# Tuning a minibinder against an ArsR family regulator

The target is an ArsR family transcriptional regulator from Saprospira.

Target sequence: MPTPVNKSYHFSDQETEIQFQFKDLRKIVLDLRALNHELRQKIVQLLLANGPMTVTQLYVKLRIEQSVASQHLAILRKANIVVAEREGKFIHYHIHQEQLEAVKALLLGLQ

Starting binder: SIFDALFDLYVEEAAAGKENGDPAFEKSPFNVEFQLLVDLAKGGEEDRQEAKRRFRRFLRLILRVITGDQ

Backbone model:
């Protein structure tokens, strides 16, 4: 941090980093496990490219059965990677942006 | 390091996932890459270094996926 440090950001940053490492690392590990499947990676990529999609749009595009798509969406939803919201008579899935940004920030810092 | 901590937690949580009732995380024997990484991490130093190399490749793949890169 190049800014003046009368607020002691250097020390606060170290303690914040330590607290972040213990709590957020476990959350990120669970996200990484949820993303450890080819179909779930494809679902995430489709949602990033197209915005919200229904389970029907997803299973048609992926050429898989509805039950398979639903199972993988449930895994992603449990991990808070996607959010399900009702729009009219259909459920739409979309990316949980804040969760994905946390994963991205950590992985970028490791490069 | 943060990488080492992440790696250790990732391997540790794989074992806990089965016991914590996380059925969506692979009852399939066909998750070969994941099981191989866990098995290597339990081995000697050479196996552990290979596990870390595989984990790094996995992290790079995930970063490409979530940034929208092919």
């Amino acid at each position: 941090m190049p800014t003046p440090v009368n607020k002691s950001y250097h020390f606060s940053d170290q303690e914040t980093e330590i607290q972040f490492q213990f709590k957020d690392l476990r959350k990120i590990v669970l996200d990484l496990r949820a993303l450890n499947h080819e179909l779930r990676q494809k679902i995430v990529q489709l949602l990033l490219a197209n915005g919200p999609m229904t389970v029907t749009q997803l299973y048609v595009k992926l050429r898989i059965e509805q039950s398979v798509a639903s199972q993988h969406l449930a895994i992603l939803r449990k991990a808070n990677i996607v959010v399900a919201e009702r729009e009219g008579k259909f459920i739409h899935y979309h990316i949980h942006q804040e969760q994905l940004e946390a994963v991205k920030a950590l992985l970028l810092g490791l490069q | 390091s943060i990488f080492d901590a992440l790696f250790d937690l990732y391997v540790e949580e794989a074992a806990a996932g089965k016991e914590n009732g996380d059925p969506a995380f692979e009852k399939s024997p066909f998750n070969v890459e994941f099981q191989l990484l866990v098995d290597l991490a339990k081995g000697g130093e050479e196996d552990r270094q290979e596990a870390k190399r595989r984990f790094r490749r996995f992290l790079r793949l995930i970063l490409r996926v979530i940034t929208g890169d092919q």

All structures and binding outcomes here are computed predictions, not measurements.

## Trial 1: L9->I

The L9->I variant is predicted to associate with the target about as readily as the template, meaning the best design so far. In binder helix 1, leucine rests against target L25, while isoleucine also reaches target F22, R26 and V29. Either hydrophobic shape seems to suit this spot, and the template keeps L9.

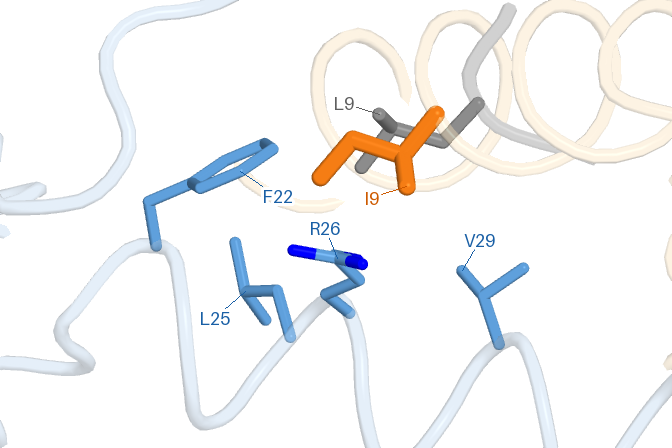
L9->I beside target F22, L25, R26 and V29, with the old side chain gray, the new one orange and target residues blue. Dashes in these pictures mark polar contacts in a single prediction; the text follows the consensus of the predictions, so the two can differ.

## Trial 2: F25->I and F55->K

Together, F25->I and F55->K are expected to make the binder far less potent. Loop residue F25 only grazes target R33 and R40, and F55 in helix 3 grazes target L32, yet the variant cannot be placed on the target with confidence. One or both rings may support the binder's own fold. Neither mutation is kept.

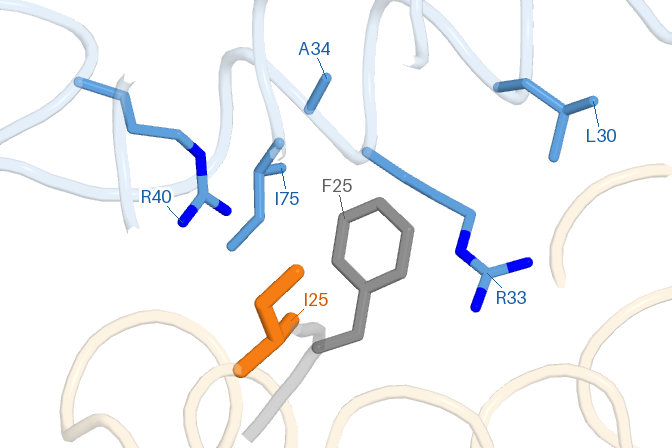
F25->I with target L30, R33, A34, R40 and I75.

## Trial 3: D69->N

The D69->N variant binds about as well as the template in the prediction. This loop position near the binder's C-terminus brushes target Q45 as either an acid or an amide. Its negative charge appears to matter little, and D69 stays.

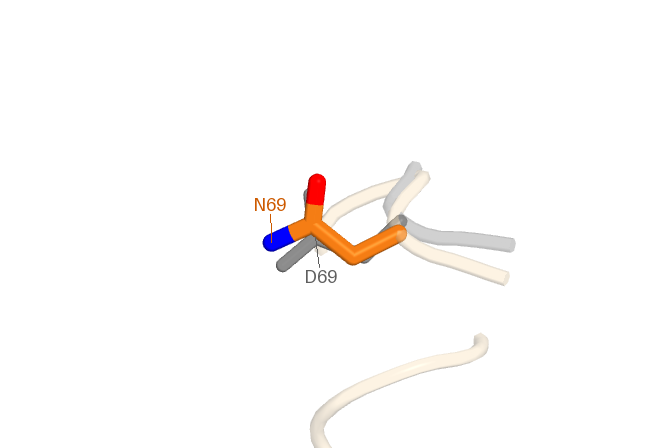
D69->N, with no target residue close enough to draw.

## Trial 4: D39->L and E46->A

The pair D39->L and E46->A is computed to preserve affinity. These positions lie in binder helices 2 and 3, and neither holds a lasting contact with the target before or after. That probably explains why removing their charges does so little. The template is unchanged.

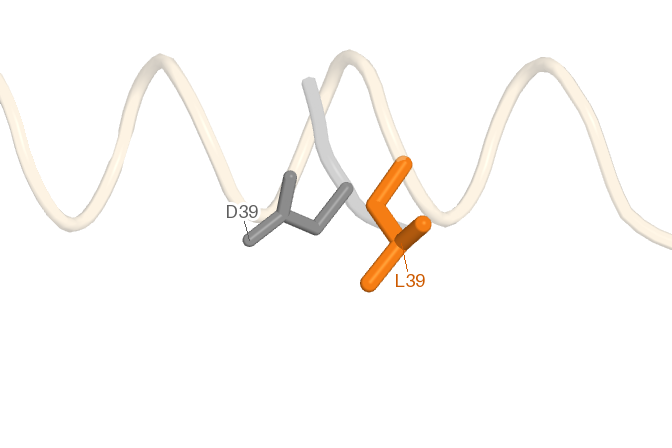
D39->L, with no target residue within drawing range.

## Trial 5: F30->N

With F30->N, the binder is predicted to bind more readily. The loop phenylalanine has no stable partner on the target, whereas asparagine settles against target N36 and H37 and hydrogen-bonds to the backbone of target E38. A small polar side chain plausibly suits this polar stretch better than a bulky ring.

Elsewhere, binder F34 gains contact with target R33, while binder E13 loses a backbone hydrogen bond with that arginine. This variant becomes the template.

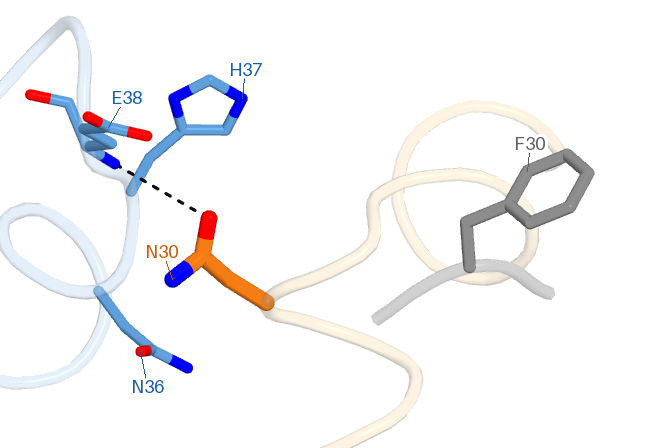
F30->N beside target N36, H37 and E38, with the old binder laid onto the new pose.

## Trial 6: D8->M and A14->D

The variant carrying D8->M and A14->D is modelled as associating less readily. Both sit in helix 1, where position 8 stays out of the interface and the new D14 only skims target R33. Binder N30 loses its hold on target N36, H37 and E38, so the cost may be indirect. It cannot be assigned to either mutation, and both are dropped.

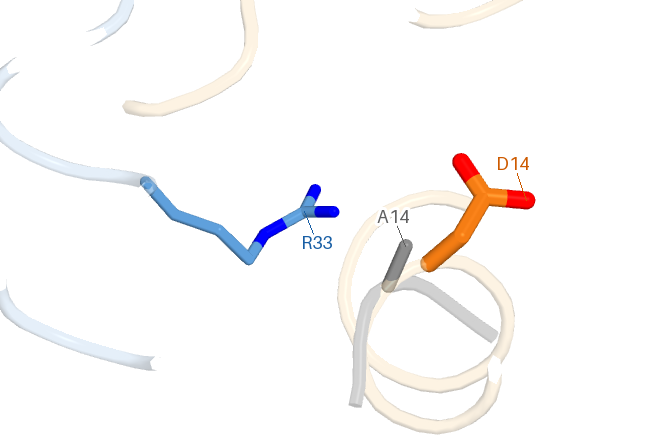
A14->D near target R33.

## Trial 7: L6->Y and S28->N

L6->Y and S28->N are expected to leave the binder less potent. In helix 1, L6 nestles against target L32 and L106. Tyrosine keeps those neighbors, reaches target L110 and hydrogen-bonds to the target backbone at L25 and V29. In the binder loop, N28 leans on target H37, while N30 lets go of target H37 and E38.

A large polar ring may fit the leucine-rich patch poorly, or the loop rearrangement may be responsible. The template stands.

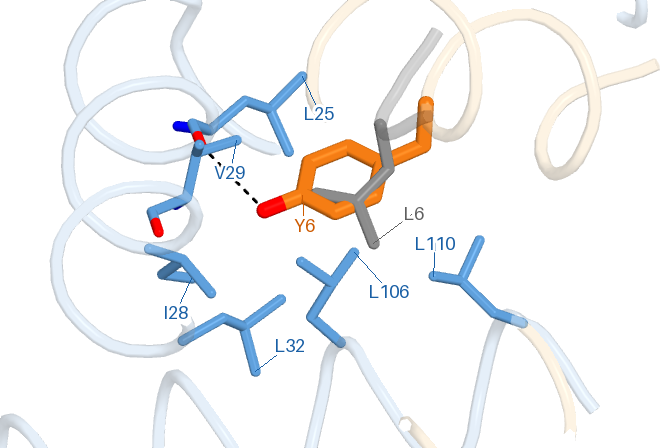
L6->Y among target L25, I28, V29, L32, L106 and L110.

## Trial 8: N30->D

N30->D comes out as affinity-preserving in the prediction. Aspartate reproduces the loop asparagine's contacts with target N36, H37 and the E38 backbone, despite bringing its charge close to that negatively charged glutamate. Small size and polarity seem to matter more here than neutrality. N30 remains.

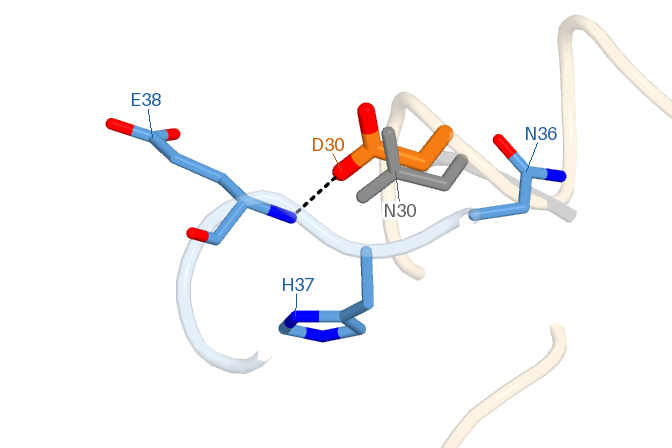
N30->D beside target N36, H37 and E38.

## Trial 9: K18->A and F34->P

With K18->A and F34->P, the binder is predicted to bind much as before. Position 18 in helix 1 has no regular target partner either way. In helix 2, proline gives up the ring's contact with target R33 and only brushes target N36. New hydrogen bonds, from binder N31 to target Q41 and binder V32 to target N36, may offset this and losses at binder N30. Neither mutation is carried forward.

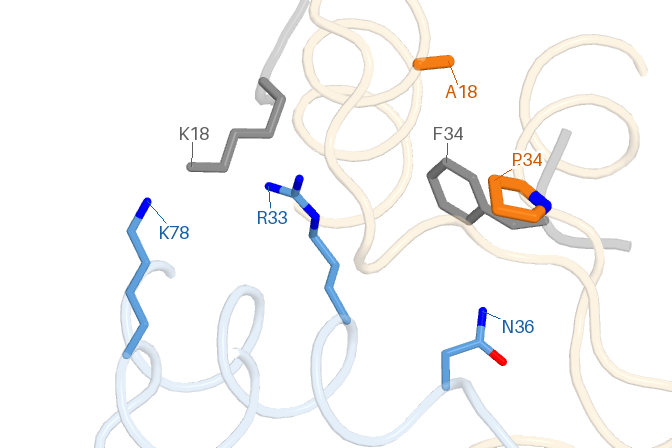
F34->P and K18->A with target R33, N36 and K78.

## Trial 10: L59->S

The L59->S variant is computed to associate about as readily as the template. Leucine in helix 3 lies against target L32 and L107, while serine scarcely reaches the latter. Other hydrophobic residues may compensate, as binder F55 now meets target L32 and binder F3 meets target L110. The template keeps L59.

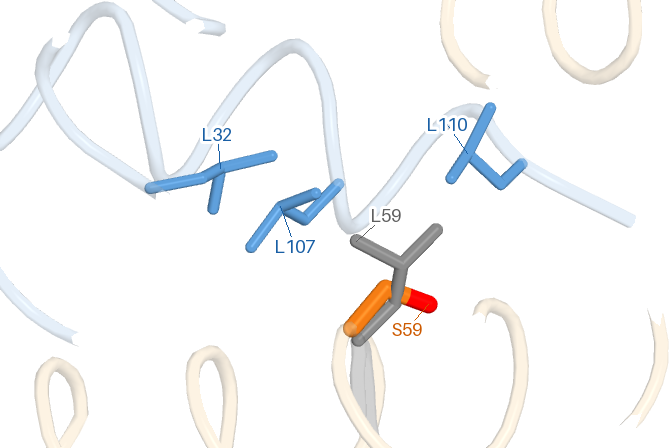
L59->S near target L32, L107 and L110.

## Trial 11: F34->I and F55->P

F34->I and F55->P are predicted to make the binder far less potent. Position 34 loses target R33, position 55 loses its light touch on target L32, and binder N30 separates from target H37 and E38.

Since replacing F34 is tolerated in trial 9, suspicion falls on position 55, where proline could disrupt helix 3. Trial 2 also removes F55, hinting that the ring itself matters, though neither trial isolates it. Both mutations are discarded.

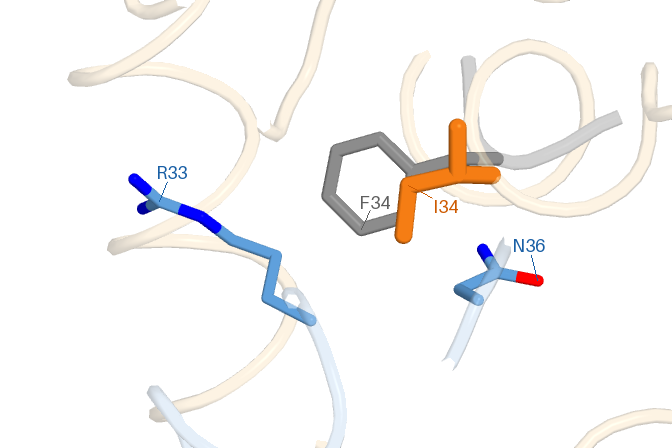
F34->I beside target R33 and N36.

## Trial 12: Y10->D

The Y10->D variant binds worse in the prediction. From helix 1, tyrosine spreads across target V29, L32 and R33. Aspartate keeps target V29 and forms a salt bridge and a backbone hydrogen bond with target R33, but both it and binder L6 lose target L32. The charge pairing apparently cannot replace broad nonpolar coverage, and Y10 stays.

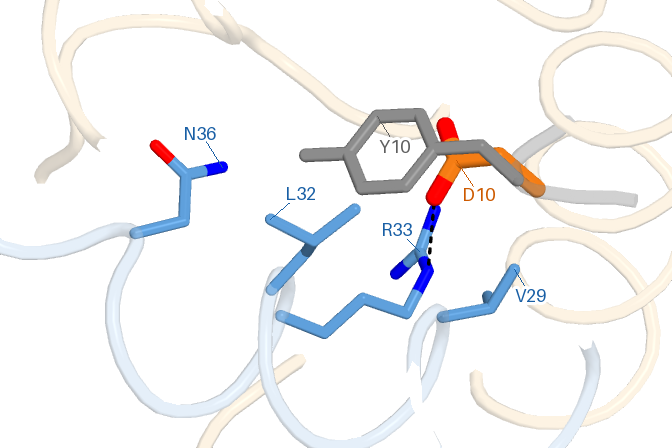
Y10->D with target V29, L32, R33 and N36.

## Trial 13: L59->M and G68->V

The combination of L59->M and G68->V is modelled as preserving affinity. Methionine in helix 3 retains target L107 but not L32, which binder F55 picks up. Valine in the terminal loop makes fuller contact with target L48 than glycine does. These hydrophobic gains and losses may roughly cancel, and the template is unchanged.

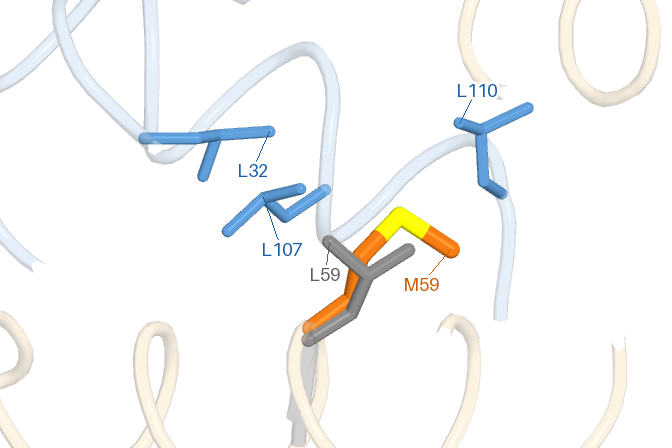
L59->M near target L32, L107 and L110.

## Trial 14: E13->Q and F34->I

With E13->Q and F34->I, the binder is expected to bind about as before. Glutamine in helix 1 trades a salt bridge with target R26 for packing and a backbone hydrogen bond with target R33. Binder position 34 leaves that arginine, while binder D22 forms a salt bridge to it, possibly compensating.

Tolerance of I34 here points further toward F55->P as the problem in trial 11. Neither mutation is adopted.

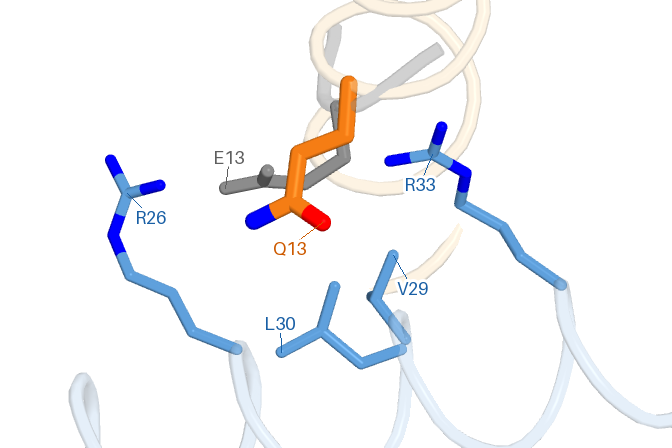
E13->Q beside target R26, V29, L30 and R33.

## Trial 15: I66->Q

The I66->Q variant is predicted to associate less readily. Near the end of helix 3, isoleucine fits against target L100, V103 and K104. Glutamine hydrogen-bonds to the target L100 backbone but keeps only the packing against target K104, and the binder shifts position. This largely greasy patch seems to prefer a hydrocarbon side chain to an amide. I66 is retained.

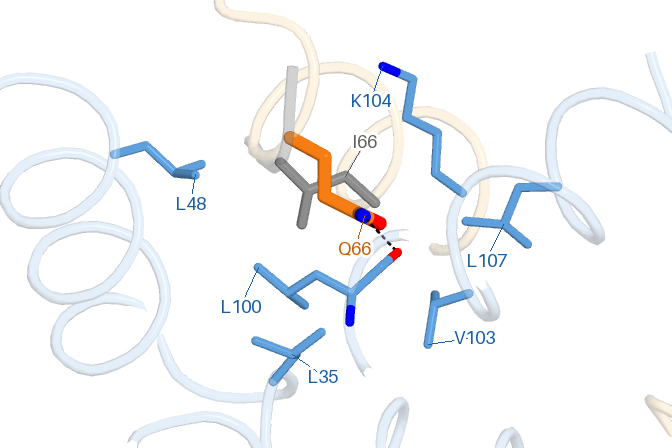
I66->Q among target L35, L48, L100, V103, K104 and L107.

## Trial 16: Y10->F and I62->T

Y10->F and I62->T leave the binder's computed potency about the same. Phenylalanine covers target V29, L32 and R33 as tyrosine does. Alongside trial 12, this suggests that the ring matters more than its hydroxyl.

In helix 3, threonine keeps isoleucine's contacts with target L32, L35 and L107, perhaps through its similar branching, but loses target Q41. The pose shifts, and binder N31 hydrogen-bonds to that glutamine. The template stays as it is.

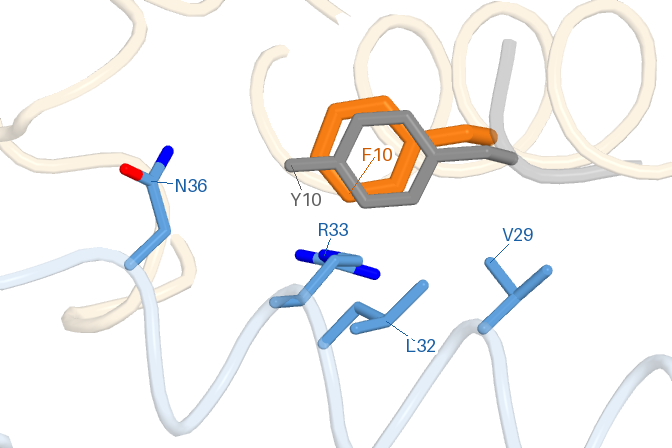
Y10->F with target V29, L32, R33 and N36.

## Trial 17: F25->Y

The F25->Y variant is predicted to bind about as well as the template. Neither ring makes a persistent target contact from this loop position, so the added hydroxyl appears to have little to offer. F25 stays.

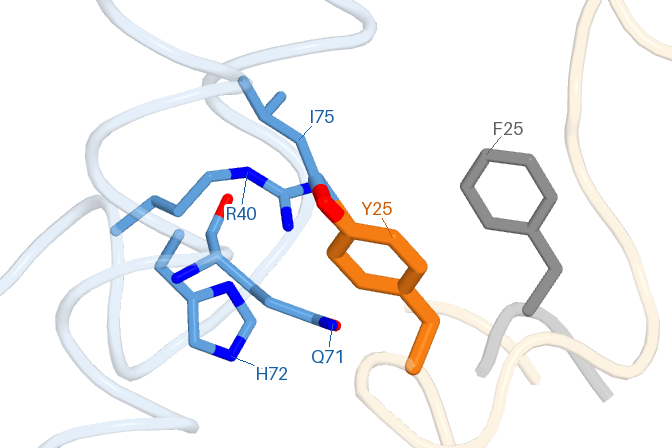
F25->Y with target R40, Q71, H72 and I75, the old binder overlaid on the new pose.

## Trial 18: S28->D and D39->L

The pair S28->D and D39->L is predicted to enhance affinity greatly. Direct contacts do not explain it: loop residue S28 only grazes target H37, and neither D28 nor L39 in helix 2 steadily touches the target.

Instead, the pose shifts. Binder D22 forms a salt bridge with target R33, binder P23 meets target I75, and binder E13 reaches target L30, while binder N30 gives up its contacts. The mutations may favor a different seating of the loop. D39->L has no evident effect in trial 4, which hints at S28->D, but that trial has a different template and partner mutation. Both are kept.

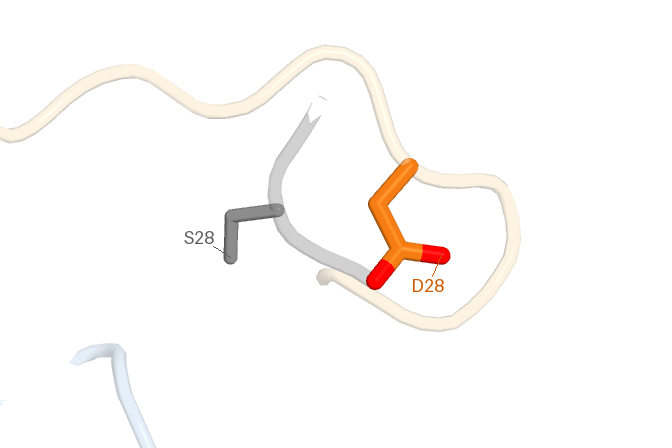
S28->D, with the old binder laid onto the new pose and no target residue close enough to draw.

## What this target wants

The best design carries S28->D, F30->N and D39->L. It is predicted to bind far better than the starting binder, with a confidently modelled interface.

Final binder: SIFDALFDLYVEEAAAGKENGDPAFEKDPNNVEFQLLVLLAKGGEEDRQEAKRRFRRFLRLILRVITGDQ

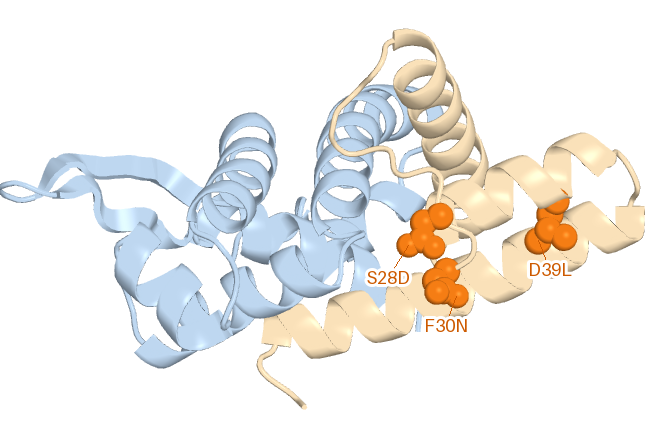
The final complex, with the target pale blue, the binder pale orange and side chains that differ from the start as orange spheres.

The predictions favor a hydrophobic face built from binder helices 1 and 3. Binder I2, L6, L9 and Y10 cover the patch around target L25, V29, L32 and L110, while binder F58, I62, L63 and I66 extend from target L32 and L35 to L100 and L107. Position 10 appears to want an aromatic ring and position 66 a nonpolar side chain, and leucine is the safer choice at 6. Position 59 is more forgiving, and 9 and 62 accept similarly shaped replacements.

Around that face, the predictions favor polar partners. In the final design, binder E13 pairs with target R26, binder D22 and E33 pair with target R33, and binder E26 and N31 hydrogen-bond to target H37 and N36, respectively. A small polar residue at binder position 30 is favored, as is D28 together with L39, although none of these steadily touches the target in the final pose.

The predictions argue against aspartate at binder position 10, glutamine at 66 and, less certainly, replacing F55. On this target, a new hydrogen bond or salt bridge seems a poor trade for the hydrophobic packing of binder Y10 or I66.